User: The target is a lasso peptide biosynthesis protein from Gammaproteobacteria: MDKIGGIEIKVAKNWIMNAMAIGERENDRLLSDIFSVYLESMLHNQWRGACHDLSTAFYMTLSEYDLKPTLCTGVVRSESNDLFDHSWVEINNKIYDFAICYPLTQGKVVSPPIFA

The starting binder is this nanobody: QWQLVESGGGLVQAGGSLRLSCTASGFTFKRFILGWYRQTAGNEREWVAFILPAGGSFYADSVEGRFTISRDNAKNTVYLQMNSLKPEDTAVYYCAAEGENVEGDEPIEYWGQGTPVTVSS

Predicted structure:
């Protein structure tokens, strides 16, 4: 099986490693470790279209670590001009959004995960 | 300098079991994706199993249900438990670790030297 949660294995591996690399480079290792756990769990359990629940859980976890997150919700426009409701987390005006890559429409990736 | 050392390979009869181990030195496994691959003579190396940093494991269809990958980050070791072995499982088994590359675009890939496994009928 060459896929993780319906995503090509190489692509999924790169997403996880990229978040960890940015966290190491920016000295945000705790944040990137937590983000990676949510991303891995979402893909492993195939939780498509769960941006509101997962972003809320992520927000609560970050709050417990006193990372001062803001839970955001809004309407997102894709590059193909599709509009959809979405939730994500911001810290110090940076975006942390792992669910954007995993919509209800299986096999259609709108954007890779956003880590800062 | 980093090193990956595999052990546990050998000769076993069909239906038997082996447990492969791979221990790292010079780096820590915690943030690495770890995997096992195998290769027969004249063929490309094929993926067998891998395990994510948070513990999610994935298997090739040919080994699912028979093989189990696990990691022990405290011992800097990854394991492959191989049960119900078949002659077609005969190969050289390689441990691999893939990690973030802070300084470049290509992931870091570390490979072991391989441990041979022979399954006789």
């Amino acid at each position: 099986m060459d896929k993780i949660g319906g995503i090509e294995i190489k692509v999924a591996k790169n997403w996880i490693m990229n978040a960890m690399a940015i966290g190491e480079r920016e000295n945000d290792r705790l944040l990137s470790d937590i983000f990676s756990v949510y991303l891995e769990s979402m893909l492993h359990n195939q939780w498509r279209g769960a941006c509101h629940d997962l972003s809320t859980a992520f927000y609560m976890t970050l709050s417990e670590y006193d990372l001062k997150p803001t839970l955001c919700t809004g309407v997102v426009r894709s590059e193909s001009n599709d509009l959809f409701d979405h939730s994500w987390v911001e810290i110090n005006n940076k975006i942390y959004d792992f669910a954007i890559c995993y919509p209800l429409t299986q096999g259609k990736v709108v954007s890779p995960p956003i880590f800062a | 300098q980093w090193q990956l050392v595999e052990s546990g390979g050998g000769l076993v009869q069909a239906g038997g079991s082996l447990r492969l181990s791979c221990t790292a030195s010079g780096f820590t496994f915690k943030r690495f994706i770890l995997g096992w691959y195998r290769q027969t003579a004249g063929n490309e190396r094929e993926w067998v199993a891998f395990i994510l940093p948070a513990g999610g494991s994935f298997y090739a269809d040919s080994v699912e249900g028979r093989f189990t990958i696990s990691r022990d980050n405290a011992k800097n070791t990854v394991y492959l438990q191989m049960n119900s072995l078949k002659p077609e499982d005969t190969a050289v088994y390689y441990c691999a670790a893939e990690g973030e590359n802070v300084e470049g675009d290509e992931p870091i890939e570390y490979w072991g030297q391989g441990t041979p496994v022979t399954v006789s009928s």

Reply: However plausible they seem, the structures and binding effects discussed here are all predictions, not measurements.

User: Numbering each chain sequentially, if R31I goes into the binder, is the complex more or less stable?

Reply: Less stable, by prediction. R31, in the binder's CDR1, forms a salt bridge with target D33, hydrogen-bonds to the backbone of M20, and rests against M20 and R29. Isoleucine can make neither polar interaction, which may explain the loss, but the mutant has no reliable modelled pose to confirm it.

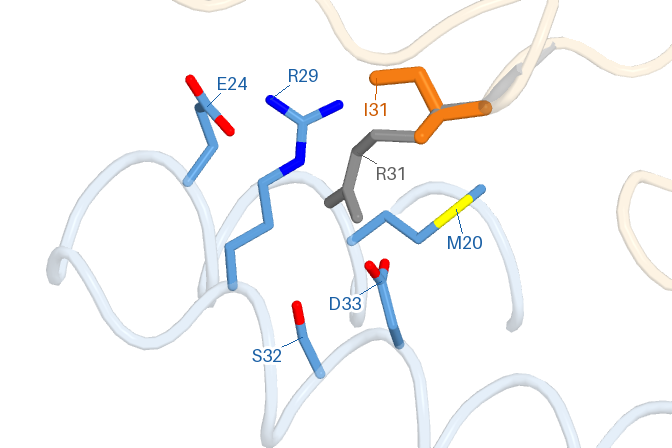
R31I laid onto the parent's pose, with the old side chain gray, the new one orange, and target M20, E24, R29, S32 and D33 blue. Dashes in these pictures mark polar contacts in a single prediction; a bond that most other predictions lack is treated as absent in the text.

User: If we swap in I33V, does the binder hold on any differently?

Reply: Yes, it is predicted to lose hold. I33 in CDR1 lies against target K13 and M17. Valine is one carbon smaller and may fill that space less well, though the mutant's placement is too uncertain to tell.

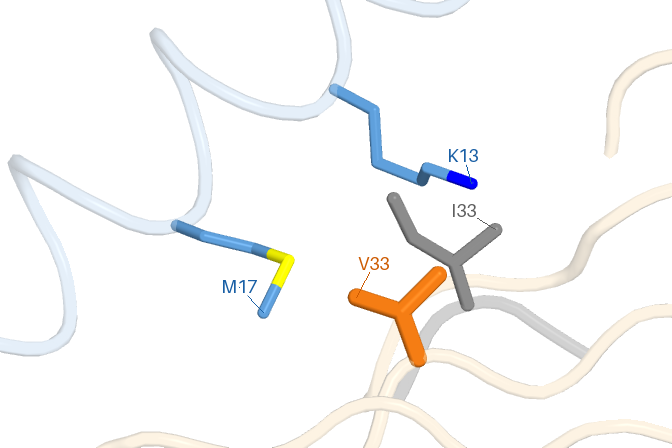
I33V beside target K13 and M17.

User: Does L52Y hurt binding?

Reply: Yes, it hurts predicted binding badly. L52 in CDR2 fits against target I16 and E40, and no dependable pose emerges with tyrosine. The larger, rigid ring probably crowds a spot that suits leucine.

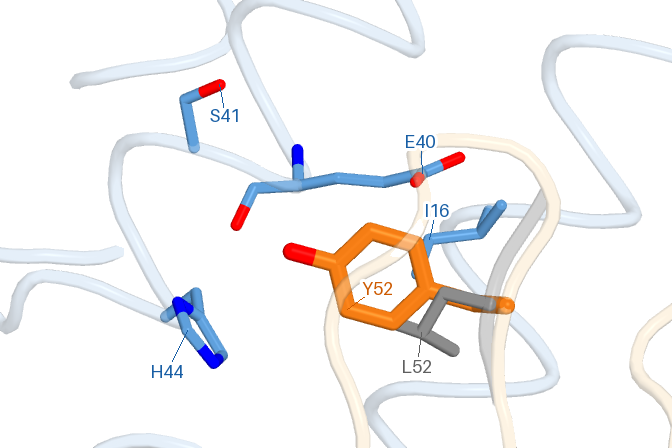
L52Y laid onto the parent's pose, with target I16, E40, S41 and H44.

User: Tell me whether G99L gains or loses affinity.

Reply: It loses predicted affinity. Glycine or leucine, this CDR3 residue only grazes target M17, but the mutant sits differently on the target. Binder F58 picks up contacts with target I16 and E40, while binder R31 loses its salt bridge to D33 and both its hydrogen bond and its packing with M20. The cost seems indirect, perhaps because the loop needs glycine's flexibility.

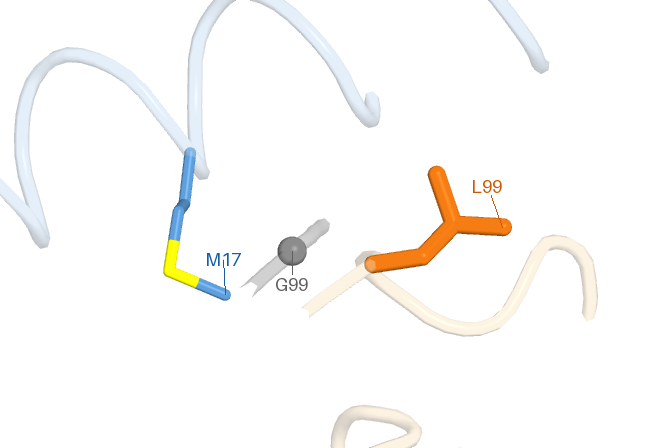
G99L beside target M17.

User: With E100V, is the complex more or less stable?

Reply: About equally stable, as modelled. Valine keeps this CDR3 position against target M20 and A21 and removes a negative charge near E24, which binder R31 now touches. Easing that repulsion brings no evident benefit, so the parent sequence stays.

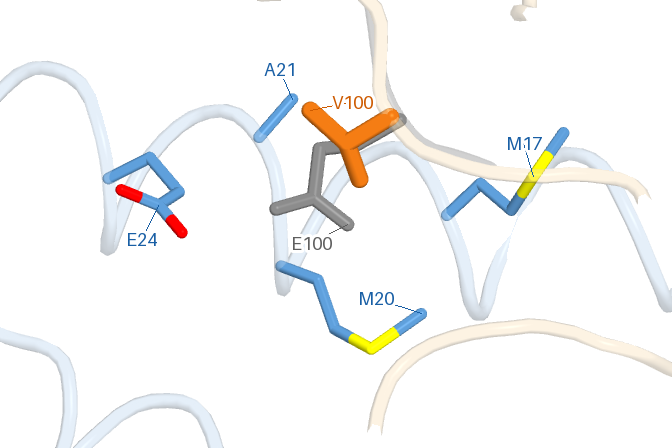
E100V with target M17, M20, A21 and E24.

User: Does the R31D mutant hold on any differently?

Reply: Yes, its predicted hold is far weaker, and it cannot be placed with confidence. Aspartate is much shorter than arginine and reverses the charge, so attraction to target D33 plausibly becomes repulsion. That would fit a heavier penalty than neutral isoleucine pays.

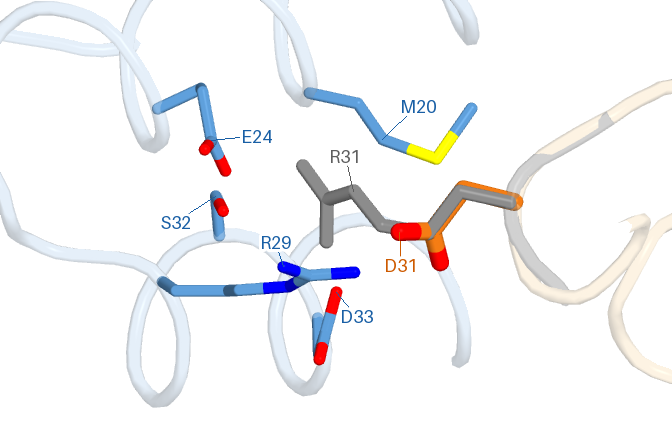
R31D laid onto the parent's pose, with target M20, E24, R29, S32 and D33.

User: Does R31Y hurt binding?

Reply: Yes, it is expected to. The new contacts are uncertain, but tyrosine cannot reproduce arginine's salt bridge with target D33. Bulk and a hydroxyl group appear to be poor substitutes for a long, positive side chain.

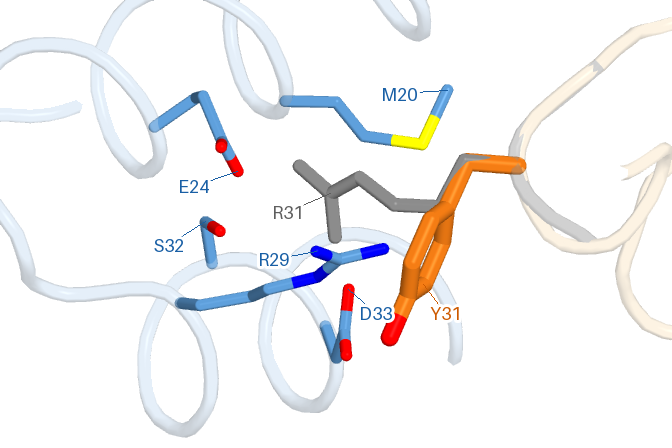
R31Y laid onto the parent's pose, with target M20, E24, R29, S32 and D33.

User: Does G56F gain or lose affinity?

Reply: It gains a great deal of predicted affinity. G56 in CDR2 hardly reaches target H44, whereas phenylalanine lies across E40, S41 and H44, probably covering helix surface that glycine leaves bare. Elsewhere, binder P53 meets target I16, and binder E100 meets M17 and is no longer close to E24's negative charge, though binder R31 stops resting on R29. This mutant becomes the parent sequence.

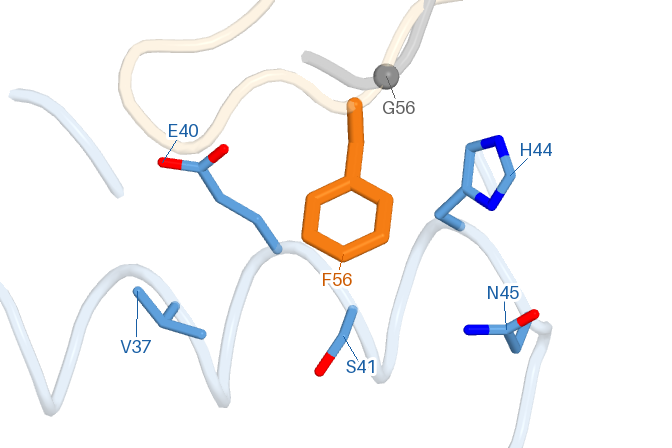
G56F with target V37, E40, S41, H44 and N45.

User: If S57Y goes into that parent, is the complex more or less stable?

Reply: About equally stable in the prediction. This CDR2 residue hydrogen-bonds to target H44 through its backbone, which tyrosine does just as serine does. Binder R31 regains contact with target R29, to no clear effect. The parent keeps S57.

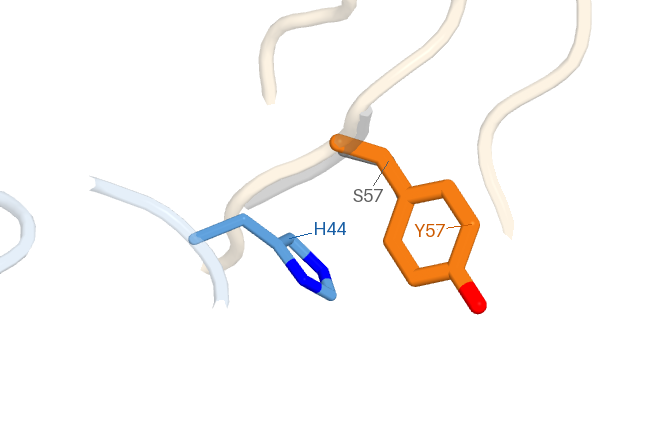
S57Y beside target H44.

User: If we swap in R31Q, does the binder's hold change?

Reply: Yes, the computed hold weakens. In this parent, R31 forms salt bridges with target E24 and D33 and hydrogen-bonds to S32 and the M20 backbone. Glutamine still touches M20, but offers only a hydrogen bond to E24 in place of that network, and binder P107 loses contact with target M17. Polarity without charge seems insufficient here.

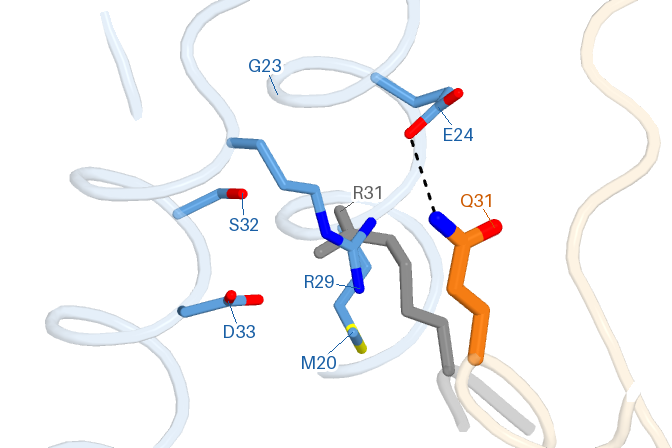
R31Q with target M20, G23, E24, R29, S32 and D33.

User: Does F56I hurt binding?

Reply: Yes, predicted binding falls sharply. Isoleucine still meets target E40 and H44 but misses S41, while binder F58 comes away from H44 and binder P107 from M17. This suggests that hydrophobicity alone is not enough, and that a broad, flat ring fits the helix better than a branched chain.

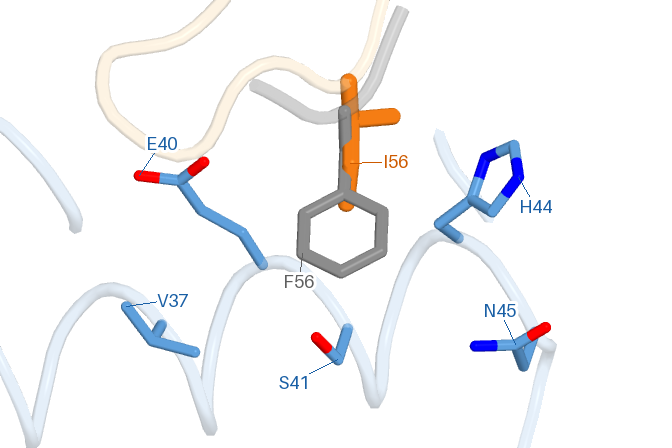
F56I with target V37, E40, S41, H44 and N45.

User: Tell me whether E98L gains or loses affinity.

Reply: It is predicted to lose a lot. E98 in CDR3 lies against target K13 and forms a salt bridge with it. The mutant yields no trustworthy pose, but leucine would presumably leave that lysine at the interface without its countercharge.

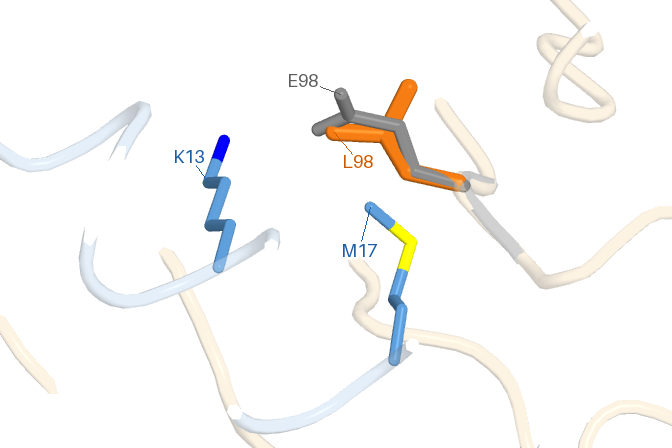
E98L laid onto the parent's pose, with target K13 and M17.

User: Would F58Y make the complex more or less stable?

Reply: More stable, as predicted. F58 in CDR2 touches target I4 and H44. Tyrosine keeps the ring against I4 and adds a hydrogen bond to H44, a likely source of the gain. Binder R31 also settles against target R29 and hydrogen-bonds to its backbone. F58Y joins G56F in the parent sequence.

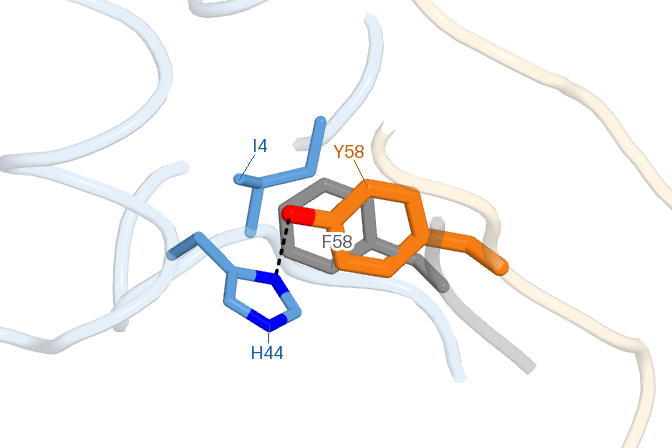
F58Y with target I4 and H44.

User: With K30R, does the binder hold on any differently?

Reply: Yes, it is predicted to hold on better. K30 in CDR1 forms a salt bridge with target D33. Arginine, with its broader charged group, bridges to both E24 and D33 and lies against R29, apparently outweighing the repulsion from that like charge.

Other contacts rearrange and may contribute. Binder R31 gives up its salt bridge to target E24 and its packing and hydrogen bond with R29. Binder E100 now touches and hydrogen-bonds to target N18, and binder V102 reaches A21. K30R is carried into the parent sequence.

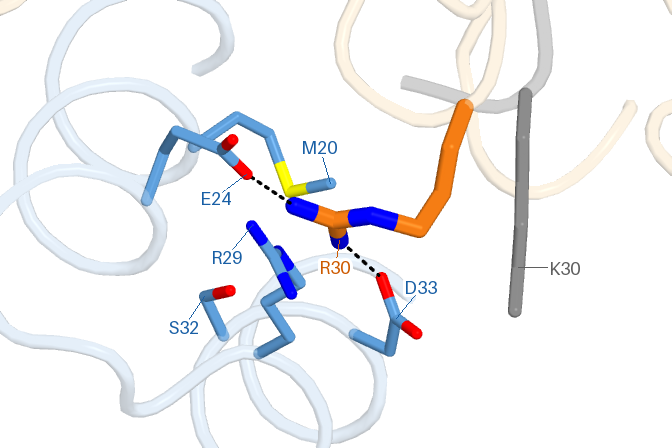
K30R with target M20, E24, R29, S32 and D33.

User: Does E100Y hurt binding?

Reply: No, predicted binding is essentially unchanged. Tyrosine stays against target M17 and N18, adds contact with N14, and hydrogen-bonds to N14 instead of N18, while binder V102 loses target A21. It looks like an even trade, and the parent keeps E100.

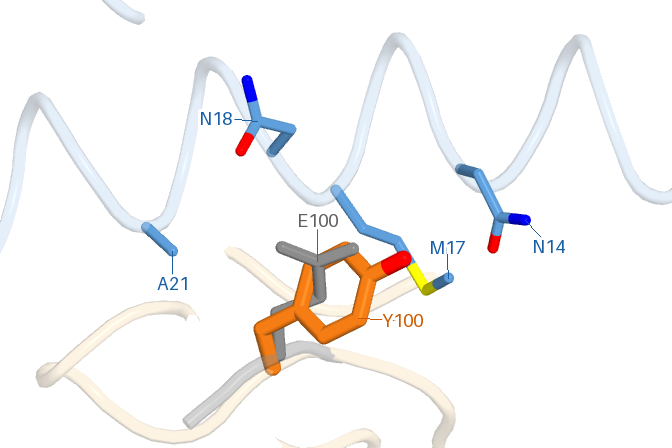
E100Y with target N14, M17, N18 and A21.

User: Does G99N gain or lose affinity?

Reply: It loses affinity in the prediction. Like glycine, asparagine scarcely contacts target M17, but its neighbours change. Binder E100 loses its contacts with target M17 and N18, including the hydrogen bond. New packing of binder E98 on K13 and M17, and of binder V102 on K10, apparently fails to compensate. As with leucine, a side chain here seems to disturb contacts elsewhere.

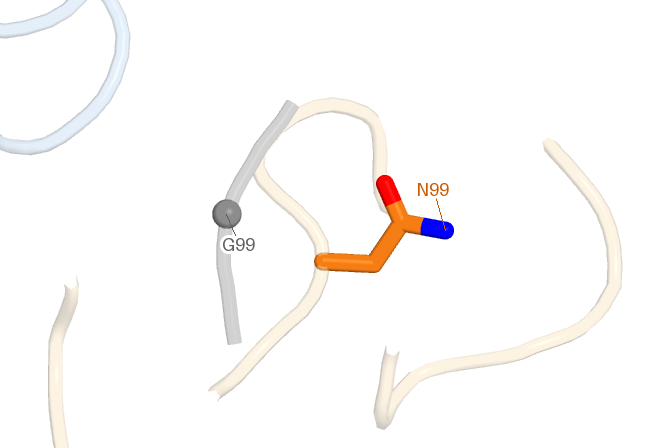
G99N, with the parent binder laid onto the mutant's pose.

User: If F50W goes in, is the complex more or less stable?

Reply: About equally stable, as computed. This framework residue contacts target I9 and K13 with either ring, and tryptophan exchanges I4 for M1. The extra size seems to move the contact without improving it, so F50 stays.

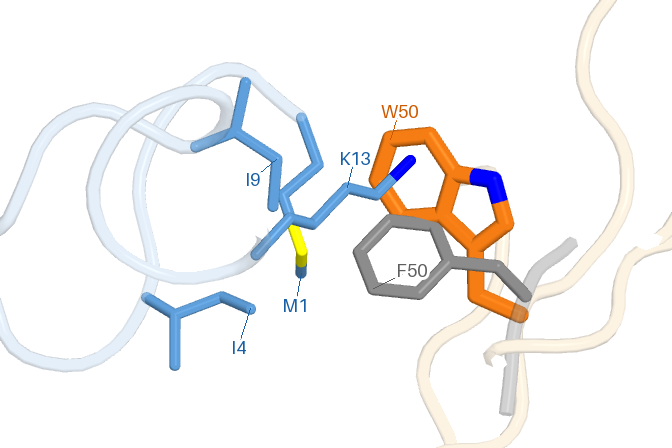
F50W with target M1, I4, I9 and K13.

User: Which design is best overall?

Reply: The one carrying K30R, G56F and F58Y, which has a confidently modelled interface and is predicted to bind far better than the start: QWQLVESGGGLVQAGGSLRLSCTASGFTFRRFILGWYRQTAGNEREWVAFILPAGFSYYADSVEGRFTISRDNAKNTVYLQMNSLKPEDTAVYYCAAEGENVEGDEPIEYWGQGTPVTVSS

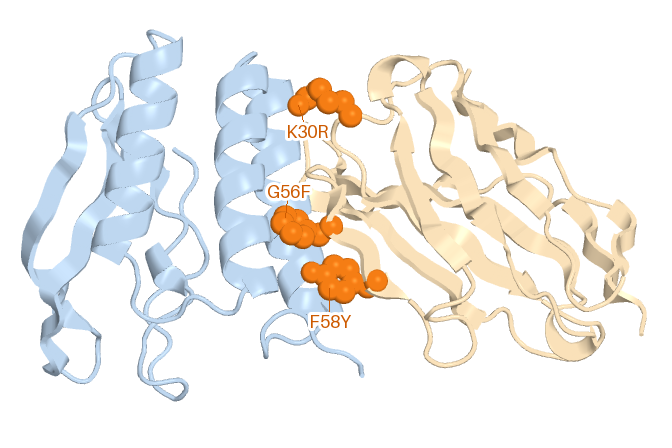
The final complex, with the target pale blue, the binder pale orange, and the K30R, G56F and F58Y side chains as orange spheres.

User: What does this target want from a binder?

Reply: The predictions favor matched charges and well-fitted side chains along a mostly helical surface. In CDR1, they favor arginine at both 30 and 31, near target E24 and D33. R30 makes the salt bridges in the final design, while R31 lies against target M20 and E24. Every replacement of R31 does worse, aspartate most of all, although all are made before K30R. In CDR3, E98 supplies the negative partner for target K13.

In CDR2, they favor phenylalanine at 56, spanning target E40, S41 and H44, and tyrosine at 58, touching I4 and hydrogen-bonding to H44. Binder I33 and L52 provide aliphatic packing that seems sensitive to size. Binder positions 50, 57 and 100 accept the alternatives tried, without benefit.

The predictions argue against removing the charge of binder R31 or E98, shortening I33, putting a bulky ring at 52, trading the ring at 56 for a branched chain, or giving G99 a side chain.